Side chains for a minibinder against a halobacterial acetyltransferase

The binder covered a stretch of this acetyltransferase from Halobacteria where acidic helices sit beside strands bearing aromatic and aliphatic side chains, with a glycine-containing loop nearby. All the structures and outcomes here came from computer prediction and scoring of the interface, and none was measured.

The target sequence: MNIRTATESDTHAILRIAEQSWKTDYPEILTRETAEEAVTDWYTSEQIEAELNEEQTMILVAEREGAVVGFAHAAWNDSEEDGYILRIYVHPEHRRENIGRELLERTCTNLAEQGIERINAMVLVENDPGNAFYKRFGFEHVDESQTTLGGEPHPENRYVLEHPSELGGG

The starting binder, 84 residues long: MRSAEEILERLLERFERSGGLKYELIWYRRRARYALRALRRSGNPEEIARRLDEYVAEAERRYGGDDEKVLDLAITELAKLVRQ

Predicted starting complex, target first:
Amino acid sequence: MNIRTATESDTHAILRIAEQSWKTDYPEILTRETAEEAVTDWYTSEQIEAELNEEQTMILVAEREGAVVGFAHAAWNDSEEDGYILRIYVHPEHRRENIGRELLERTCTNLAEQGIERINAMVLVENDPGNAFYKRFGFEHVDESQTTLGGEPHPENRYVLEHPSELGGG
Amino acid sequence: MRSAEEILERLLERFERSGGLKYELIWYRRRARYALRALRRSGNPEEIARRLDEYVAEAERRYGGDDEKVLDLAITELAKLVRQ
């Protein structure tokens, strides 16, 4: 398996994985309308291509046997020590293969190379797999807040990994 | 008449000044940029901007003091207007 920086040729695979992940993961947490609005707002071909050319943003893909099977999307701000994992999605048919862990570890390593000292991930409180994922891989739960999706508040957990440059093997 | 970009940037700056959380700002700025990109590709960007301006003025009357709510409503409405 190979983890690499996404290019414009990956746009279709990224959109497909995001769409399949939303259909699988969010029907129990969000209304269908809320999930569709989030998809429409963030994941069109034009928006992925814009993100690929955006400064202070990275998209990594996990490739297996010539197929993209997962991606991670992260961002940071040059004037701050904080980075943010915006999304990690693995194709539903490949989820028990440690792809998420490898994407997370590479994303954290790459953020550390940008000088980031604190990595944030936000997870809806009701997203049990997402909450378990960040706890399992060394992030500390630091608080709970609200996020607004489709005009409605949803409780959200914040997970933080401090000093990612000190990760072993990463 | 204010452009949609001027409207949204004002609301984003207000949210930031009122203590808006950095990770929420990342989400809001990206949502705003995507909606503005869609507006530029639409067939009637000036009319949509005019409608957005009216909507935001009403939202500010109803929810003034809740900077995040006004910001979220503005971005959401722009996204809806460009899809019509």

The first trial, E24H/A38R in helix 2, ranked better than the start, which the model could not place with confidence. His24 hydrogen-bonded to the target's Glu156, while Arg38 found no consistent partner. Losing an acid and gaining a base plausibly suited this acidic surface, though neither substitution could be credited separately. Both were kept.

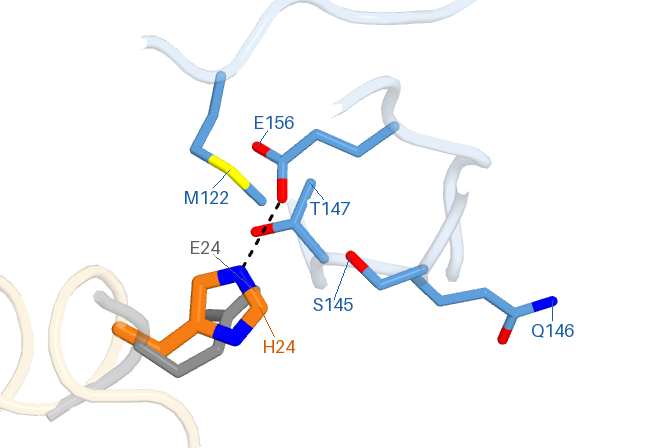
E24H near the target's Thr147 and Glu156, with the old side chain gray, the new one orange and target residues blue. The close-ups each come from a single predicted structure, whose polar contacts are dashed; the discussion ignores those that don't recur across predictions.

K22L/D72E left the ranking about level and was set aside. Leu22 lay against the target's Tyr84 as the lysine had. In helix 4, Glu72 retained the contact with target Thr148 and added hydrogen bonds to the backbone of Gly150 and Gly151, without evident benefit.

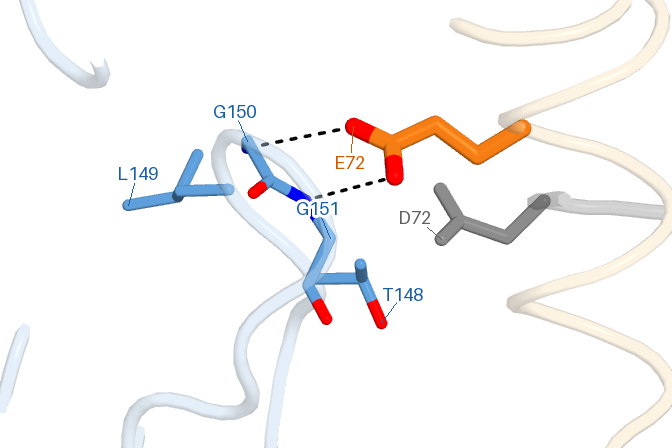
D72E beside target residues Thr148 to Gly151.

Y23F/E68Q was superior by the score and was carried forward. The binder's Tyr23 had rested on target Tyr84, Leu86 and Met122 and hydrogen-bonded to the Ile85 backbone. Phe23 traded that bond for packing against Ile85, a reasonable fit for a largely nonpolar patch. In helix 4, Glu68 had only grazed target Gln146, whereas the neutral Gln68 settled against Thr147. Either change could have mattered.

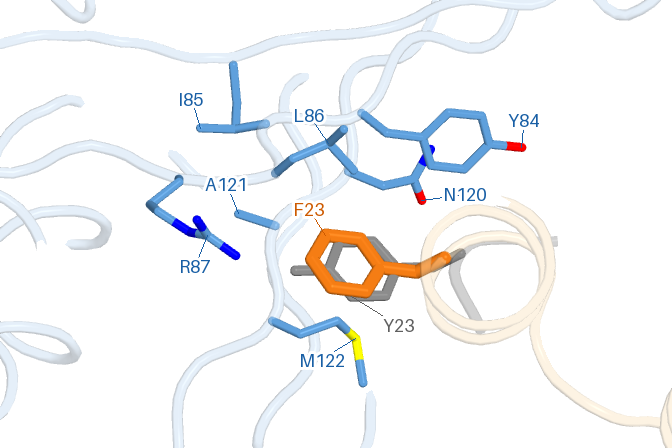
Y23F among the target's Tyr84, Ile85, Leu86 and Met122.

With K22N/R83H, the score hardly moved, and neither was kept. Asn22 stayed on target Tyr84 and replaced a salt bridge to Glu80 with a hydrogen bond. His83, near the binder's C-terminus, lost the arginine's salt bridge to target Asp41. Both charge pairs therefore looked dispensable.

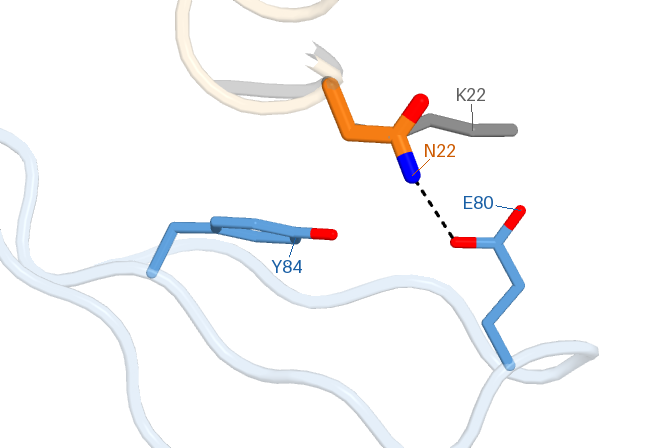
K22N with the target's Glu80 and Tyr84.

W27Q/D72E ranked worse than the best design so far. The binder's Trp27 had spanned target Trp42, His73, Leu86 and Arg87, while the smaller Gln27 only touched Leu86 and hydrogen-bonded to Arg87. Glu72 again reached the glycine backbones, and the binder's Tyr34 lost hold of target Glu51. Reduced packing may have contributed in this combination.

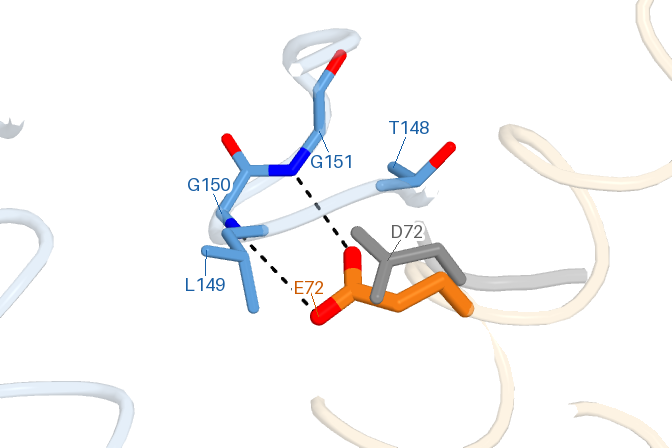
D72E against the target's Thr148, Gly150 and Gly151.

Y34L/T76L made the binder more likely to bind, by the model, and both were adopted. In helix 2, Tyr34 had contacted target Gln47, Ala50 and Glu51, hydrogen-bonding to the last; Leu34 lay against Glu46 and Gln47 instead. In helix 4, Thr76 had scarcely reached target Asp41, but Leu76 rested on Gly150. Glycine leaves its backbone exposed, so a longer nonpolar side chain could plausibly cover it.

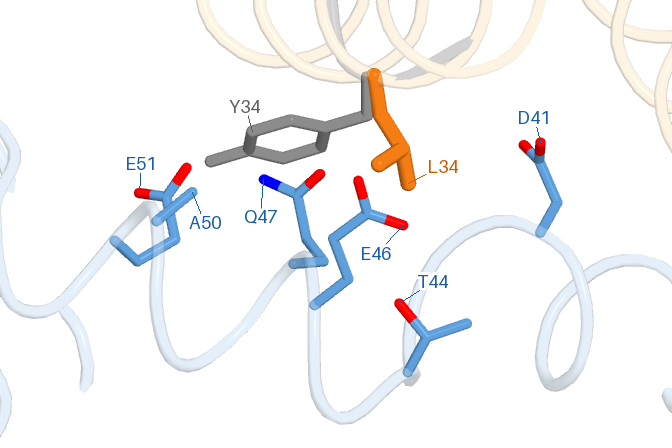
Y34L near the target's Glu46, Gln47, Ala50 and Glu51.

K69R, made alone in helix 4, ranked better and joined the best design so far. Like the lysine, Arg69 touched target Gly151 and hydrogen-bonded to its backbone, and it also formed a salt bridge with Glu152. Arginine's broad guanidinium group can serve several acceptors, although the bridge was not necessarily the source of the gain.

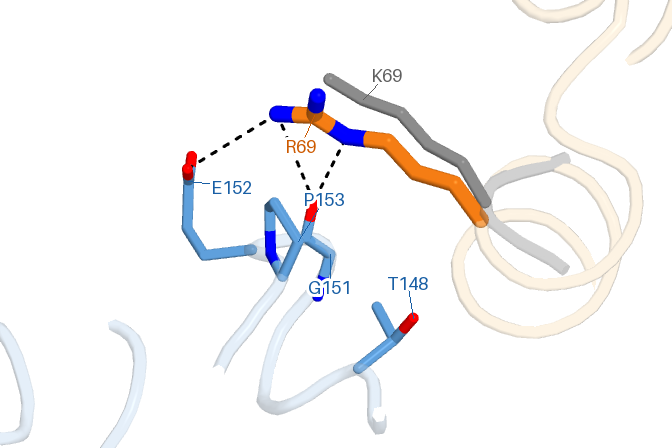
K69R beside the target's Gly151 and Glu152.

R69I scored about the same, so the arginine stayed. Ile69 lost both polar interactions but still lay on target Gly151. Elsewhere, the binder's Asp72 gained a bond to the Gly150 backbone and its Arg38 met target Glu46. Those gains may have compensated, but a positive charge at 69 was evidently optional.

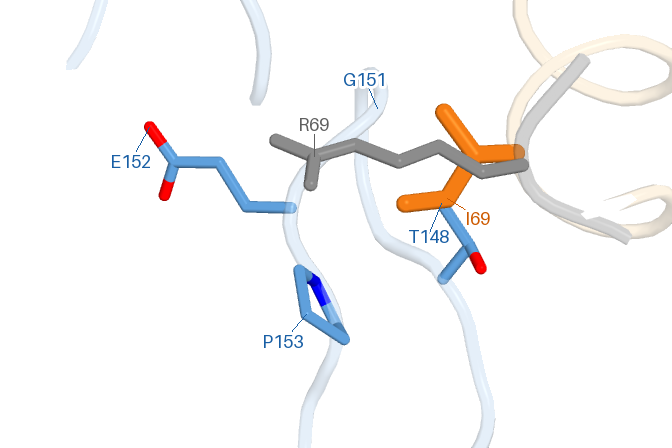
R69I with the target's Gly151 and Glu152.

R69E/K80R proved inferior by the score. Glu69 kept only the packing on target Gly151 and put a negative charge near Glu152, where repulsion seemed likely. Further along helix 4, Arg80 barely reached target Glu37, which Lys80 had salt-bridged. The binder's Arg37 also lost its bridge to target Glu46, leaving several possible causes.

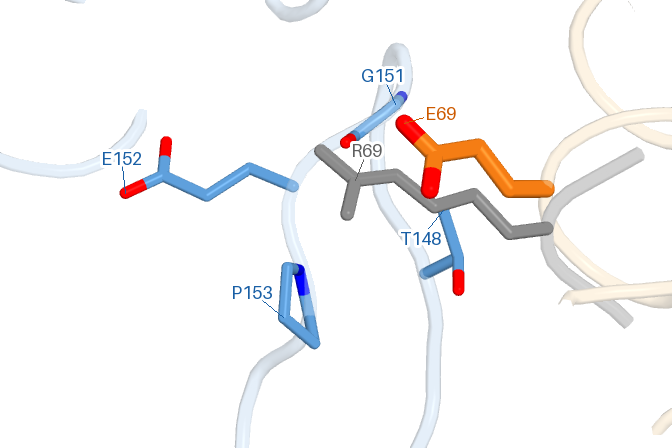
R69E near the target's Gly151 and Glu152.

After F23Q/Q68E, the binder was less likely to bind, by the model. Gln23 touched the same target residues as the phenylalanine and hydrogen-bonded to the Ile85 backbone. Glu68 moved from target Thr147 to Thr148, bonding to its backbone. These new bonds may not have repaid the cost of a polar group in a nonpolar patch and another acid facing an acidic target.

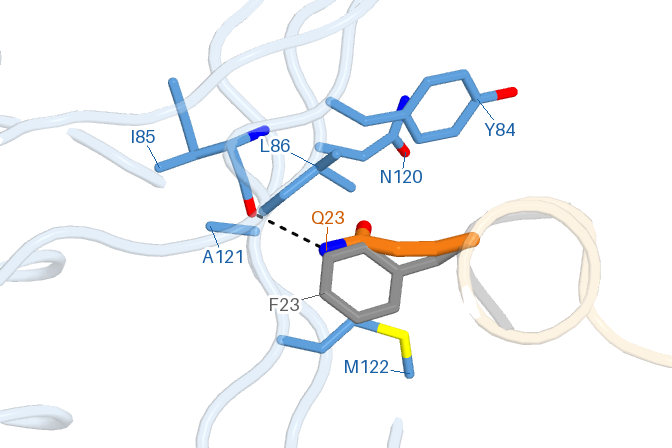
F23Q among the target's Tyr84, Ile85, Leu86 and Met122.

F23Y/L76V ranked worse. Tyr23 stayed on target Tyr84, Leu86 and Met122 with no hydrogen bond to the target for its hydroxyl, and the shorter Val76 no longer reached Gly150. An unpaired polar group or the uncovered loop could each have been responsible.

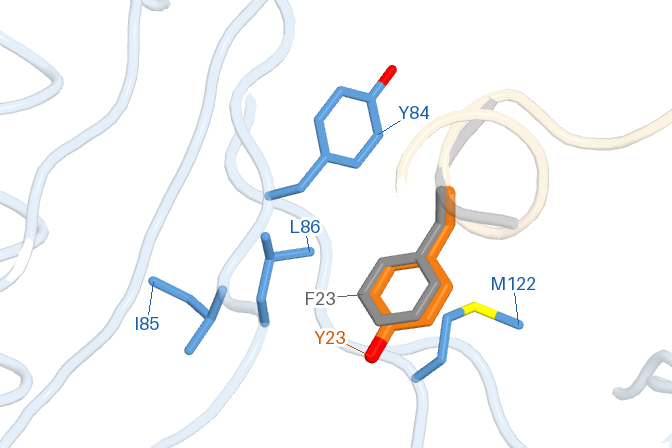
F23Y with the target's Tyr84, Leu86 and Met122.

R33N/R69F was far inferior by the score. In helix 2, Asn33 gave up the salt bridge to target Glu54. Phe69 left target Gly151 and Glu152 for Thr148. The binder's Arg31 and Arg37 also lost their bridges to target Asp41 and Glu46, and its Asp72 let go of Gly151, suggesting that both helices had been disturbed.

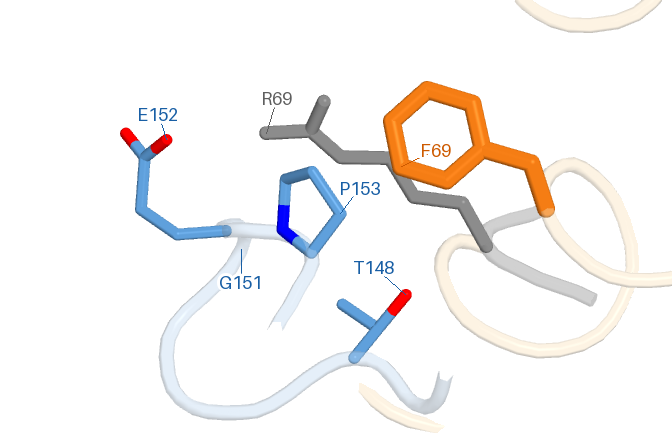
R69F beside the target's Thr148, Gly151 and Glu152.

L21N made no real difference to the ranking and was not retained. From the loop before helix 2, Asn21 touched target Met122 as the leucine had, so this position apparently tolerated polarity. The binder's His24 and Gln68 gained hydrogen bonds to target Thr147, while its Arg69 lost the bridge to Glu152.

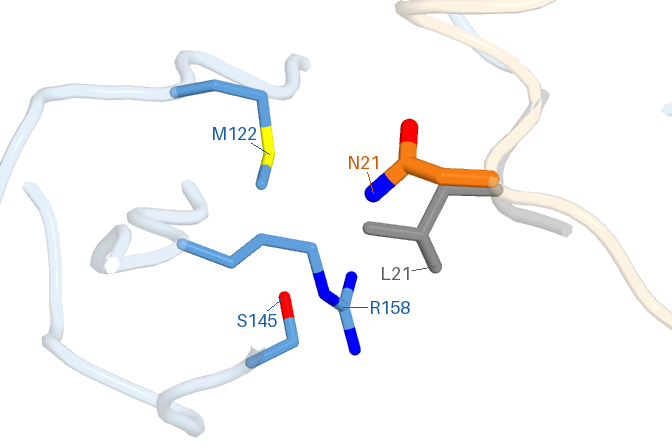
L21N near the target's Met122, Ser145 and Arg158.

The model rated F23L/R83E far less likely to bind. Leu23 kept the phenylalanine's target partners, and Glu83 had no steady contact where the arginine had merely brushed Thr40. The binder's Trp27 lost target Arg87 and gained Tyr43. These small shifts did not explain so large a drop; the missing ring and the charge reversal were both candidates.

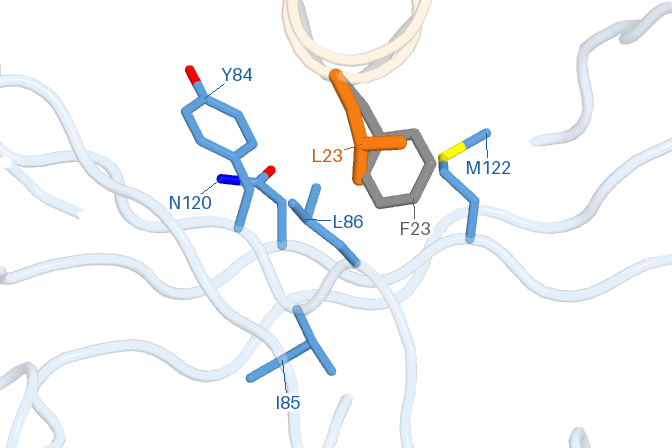
F23L among the target's Tyr84, Leu86 and Met122.

L73D/A79T, both in helix 4, came out inferior by the score. Leu73 had covered target Gly151, but Asp73 made no lasting contact, and Thr79 skimmed target Asp41 just as the alanine had. The binder's Arg69 and Asp72 lost polar links to the same loop, and its Arg37 parted from target Glu46. A carboxylate was probably a poor replacement for nonpolar cover near Glu152.

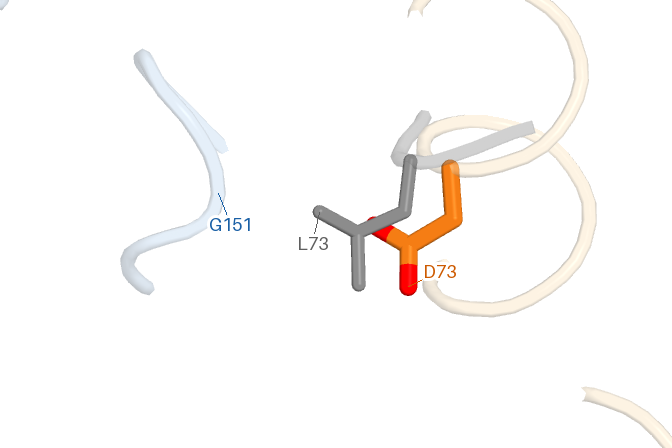
L73D beside the target's Gly151.

F23W/D72N ranked far worse. Trp23 still met target Tyr84, Leu86 and Met122, but Asn72 abandoned Thr148 and the Gly151 backbone and only grazed Asp41. The binder's Trp27 lost target Arg87, and its Arg31 and Arg37 lost their salt bridges. The bulkier ring might have displaced helix 2, or the asparagine might have released the loop.

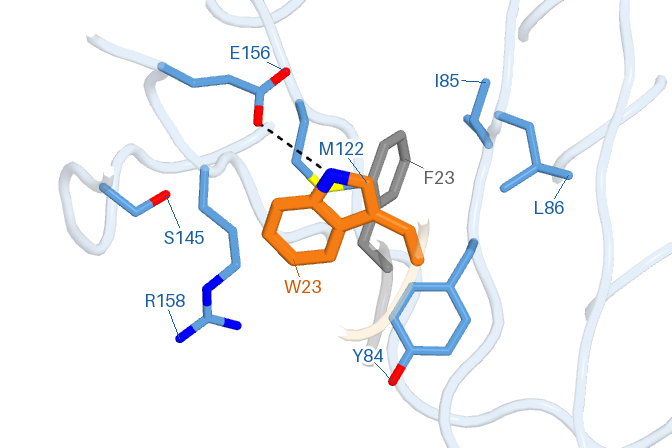
F23W with the target's Tyr84, Leu86 and Met122.

K22D/W27Q was about as likely to bind, by the model, as the best design so far, which stayed in place. Asp22 added a hydrogen bond to its existing partner, target Tyr84. Gln27 lost target His73, kept Leu86 and hydrogen-bonded to Arg87. Since W27Q had earlier appeared in a poorer pair, the tryptophan's value seemed to depend on context.

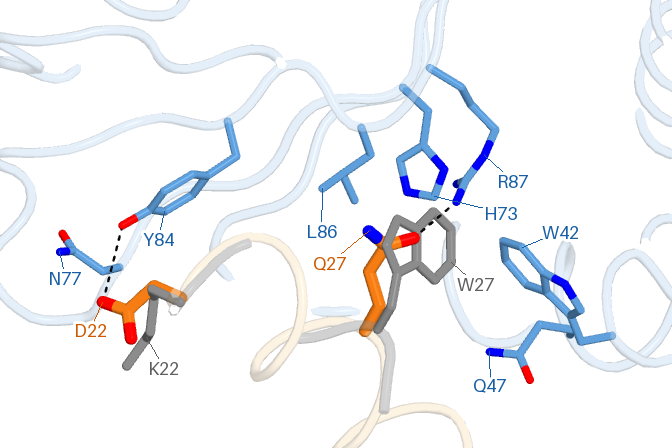
W27Q and K22D near the target's His73, Tyr84, Leu86 and Arg87.

L34Y/D72E ranked worse. Tyr34 regained target Ala50 and Glu51, including the hydrogen bond, but left Glu46. Glu72 stayed on target Thr148 without bonding to Gly151. The binder's Leu76 also came off Gly150 and its Arg31 lost Asp41, so a weaker hold on the loop may have outweighed the restored bond.

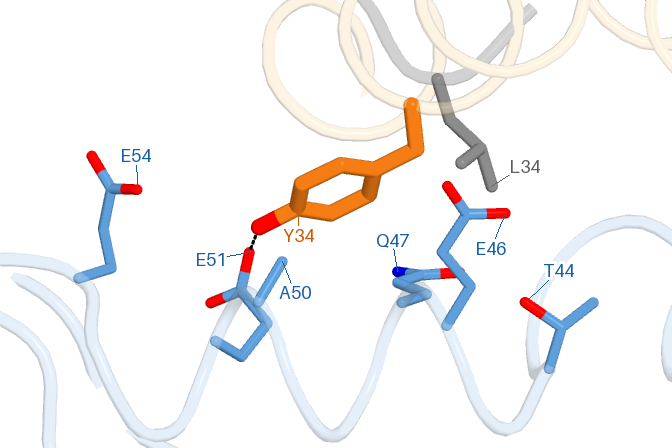
L34Y near the target's Glu46, Gln47, Ala50 and Glu51.

The best design overall was the one completed by K69R, carrying Y23F/E24H/Y34L/A38R/E68Q/K69R/T76L. It ranked far better than the start, and its interface was predicted with confidence.

Its sequence: MRSAEEILERLLERFERSGGLKFHLIWYRRRARLALRRLRRSGNPEEIARRLDEYVAEAERRYGGDDQRVLDLAILELAKLVRQ

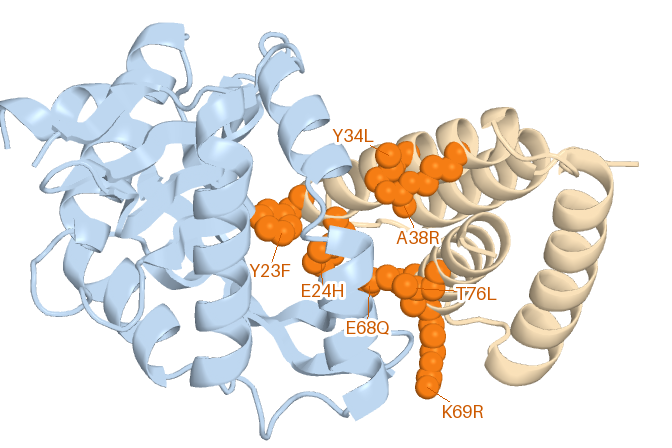
The final complex, with the target pale blue, the binder pale orange and side chains that differ from the start as orange spheres.

On helix 2, the predictions favored phenylalanine at 23 against the target's Tyr84, Leu86 and Met122. Every replacement ranked worse, though each came with a second substitution. Beside it, the favored design had His24 bonded to target Glu156, leucine at 34, and Trp27 on target His73, Leu86 and Arg87, where glutamine was tolerated once. Binder arginines lined the acidic surface: 30 paired with Glu51, 31 with Asp41, 33 with Glu54, and 37, 38 and 41 with Glu46.

On helix 4, the predictions favored covering the target's Thr147 to Glu152 with neutral Gln68, arginine or isoleucine at 69, Asp72 bonded to the backbone, and leucines at 73 and 76, while Lys80 paired with target Glu37. Binder positions 21 and 22 were permissive. The combinations to avoid, by the model, were those that put acids at 68, 69, 73 or 83, shortened Leu76, or loosened the hold on the glycine loop and the acidic helices together. Extra hydrogen bonds were no reliable sign of better predicted binding.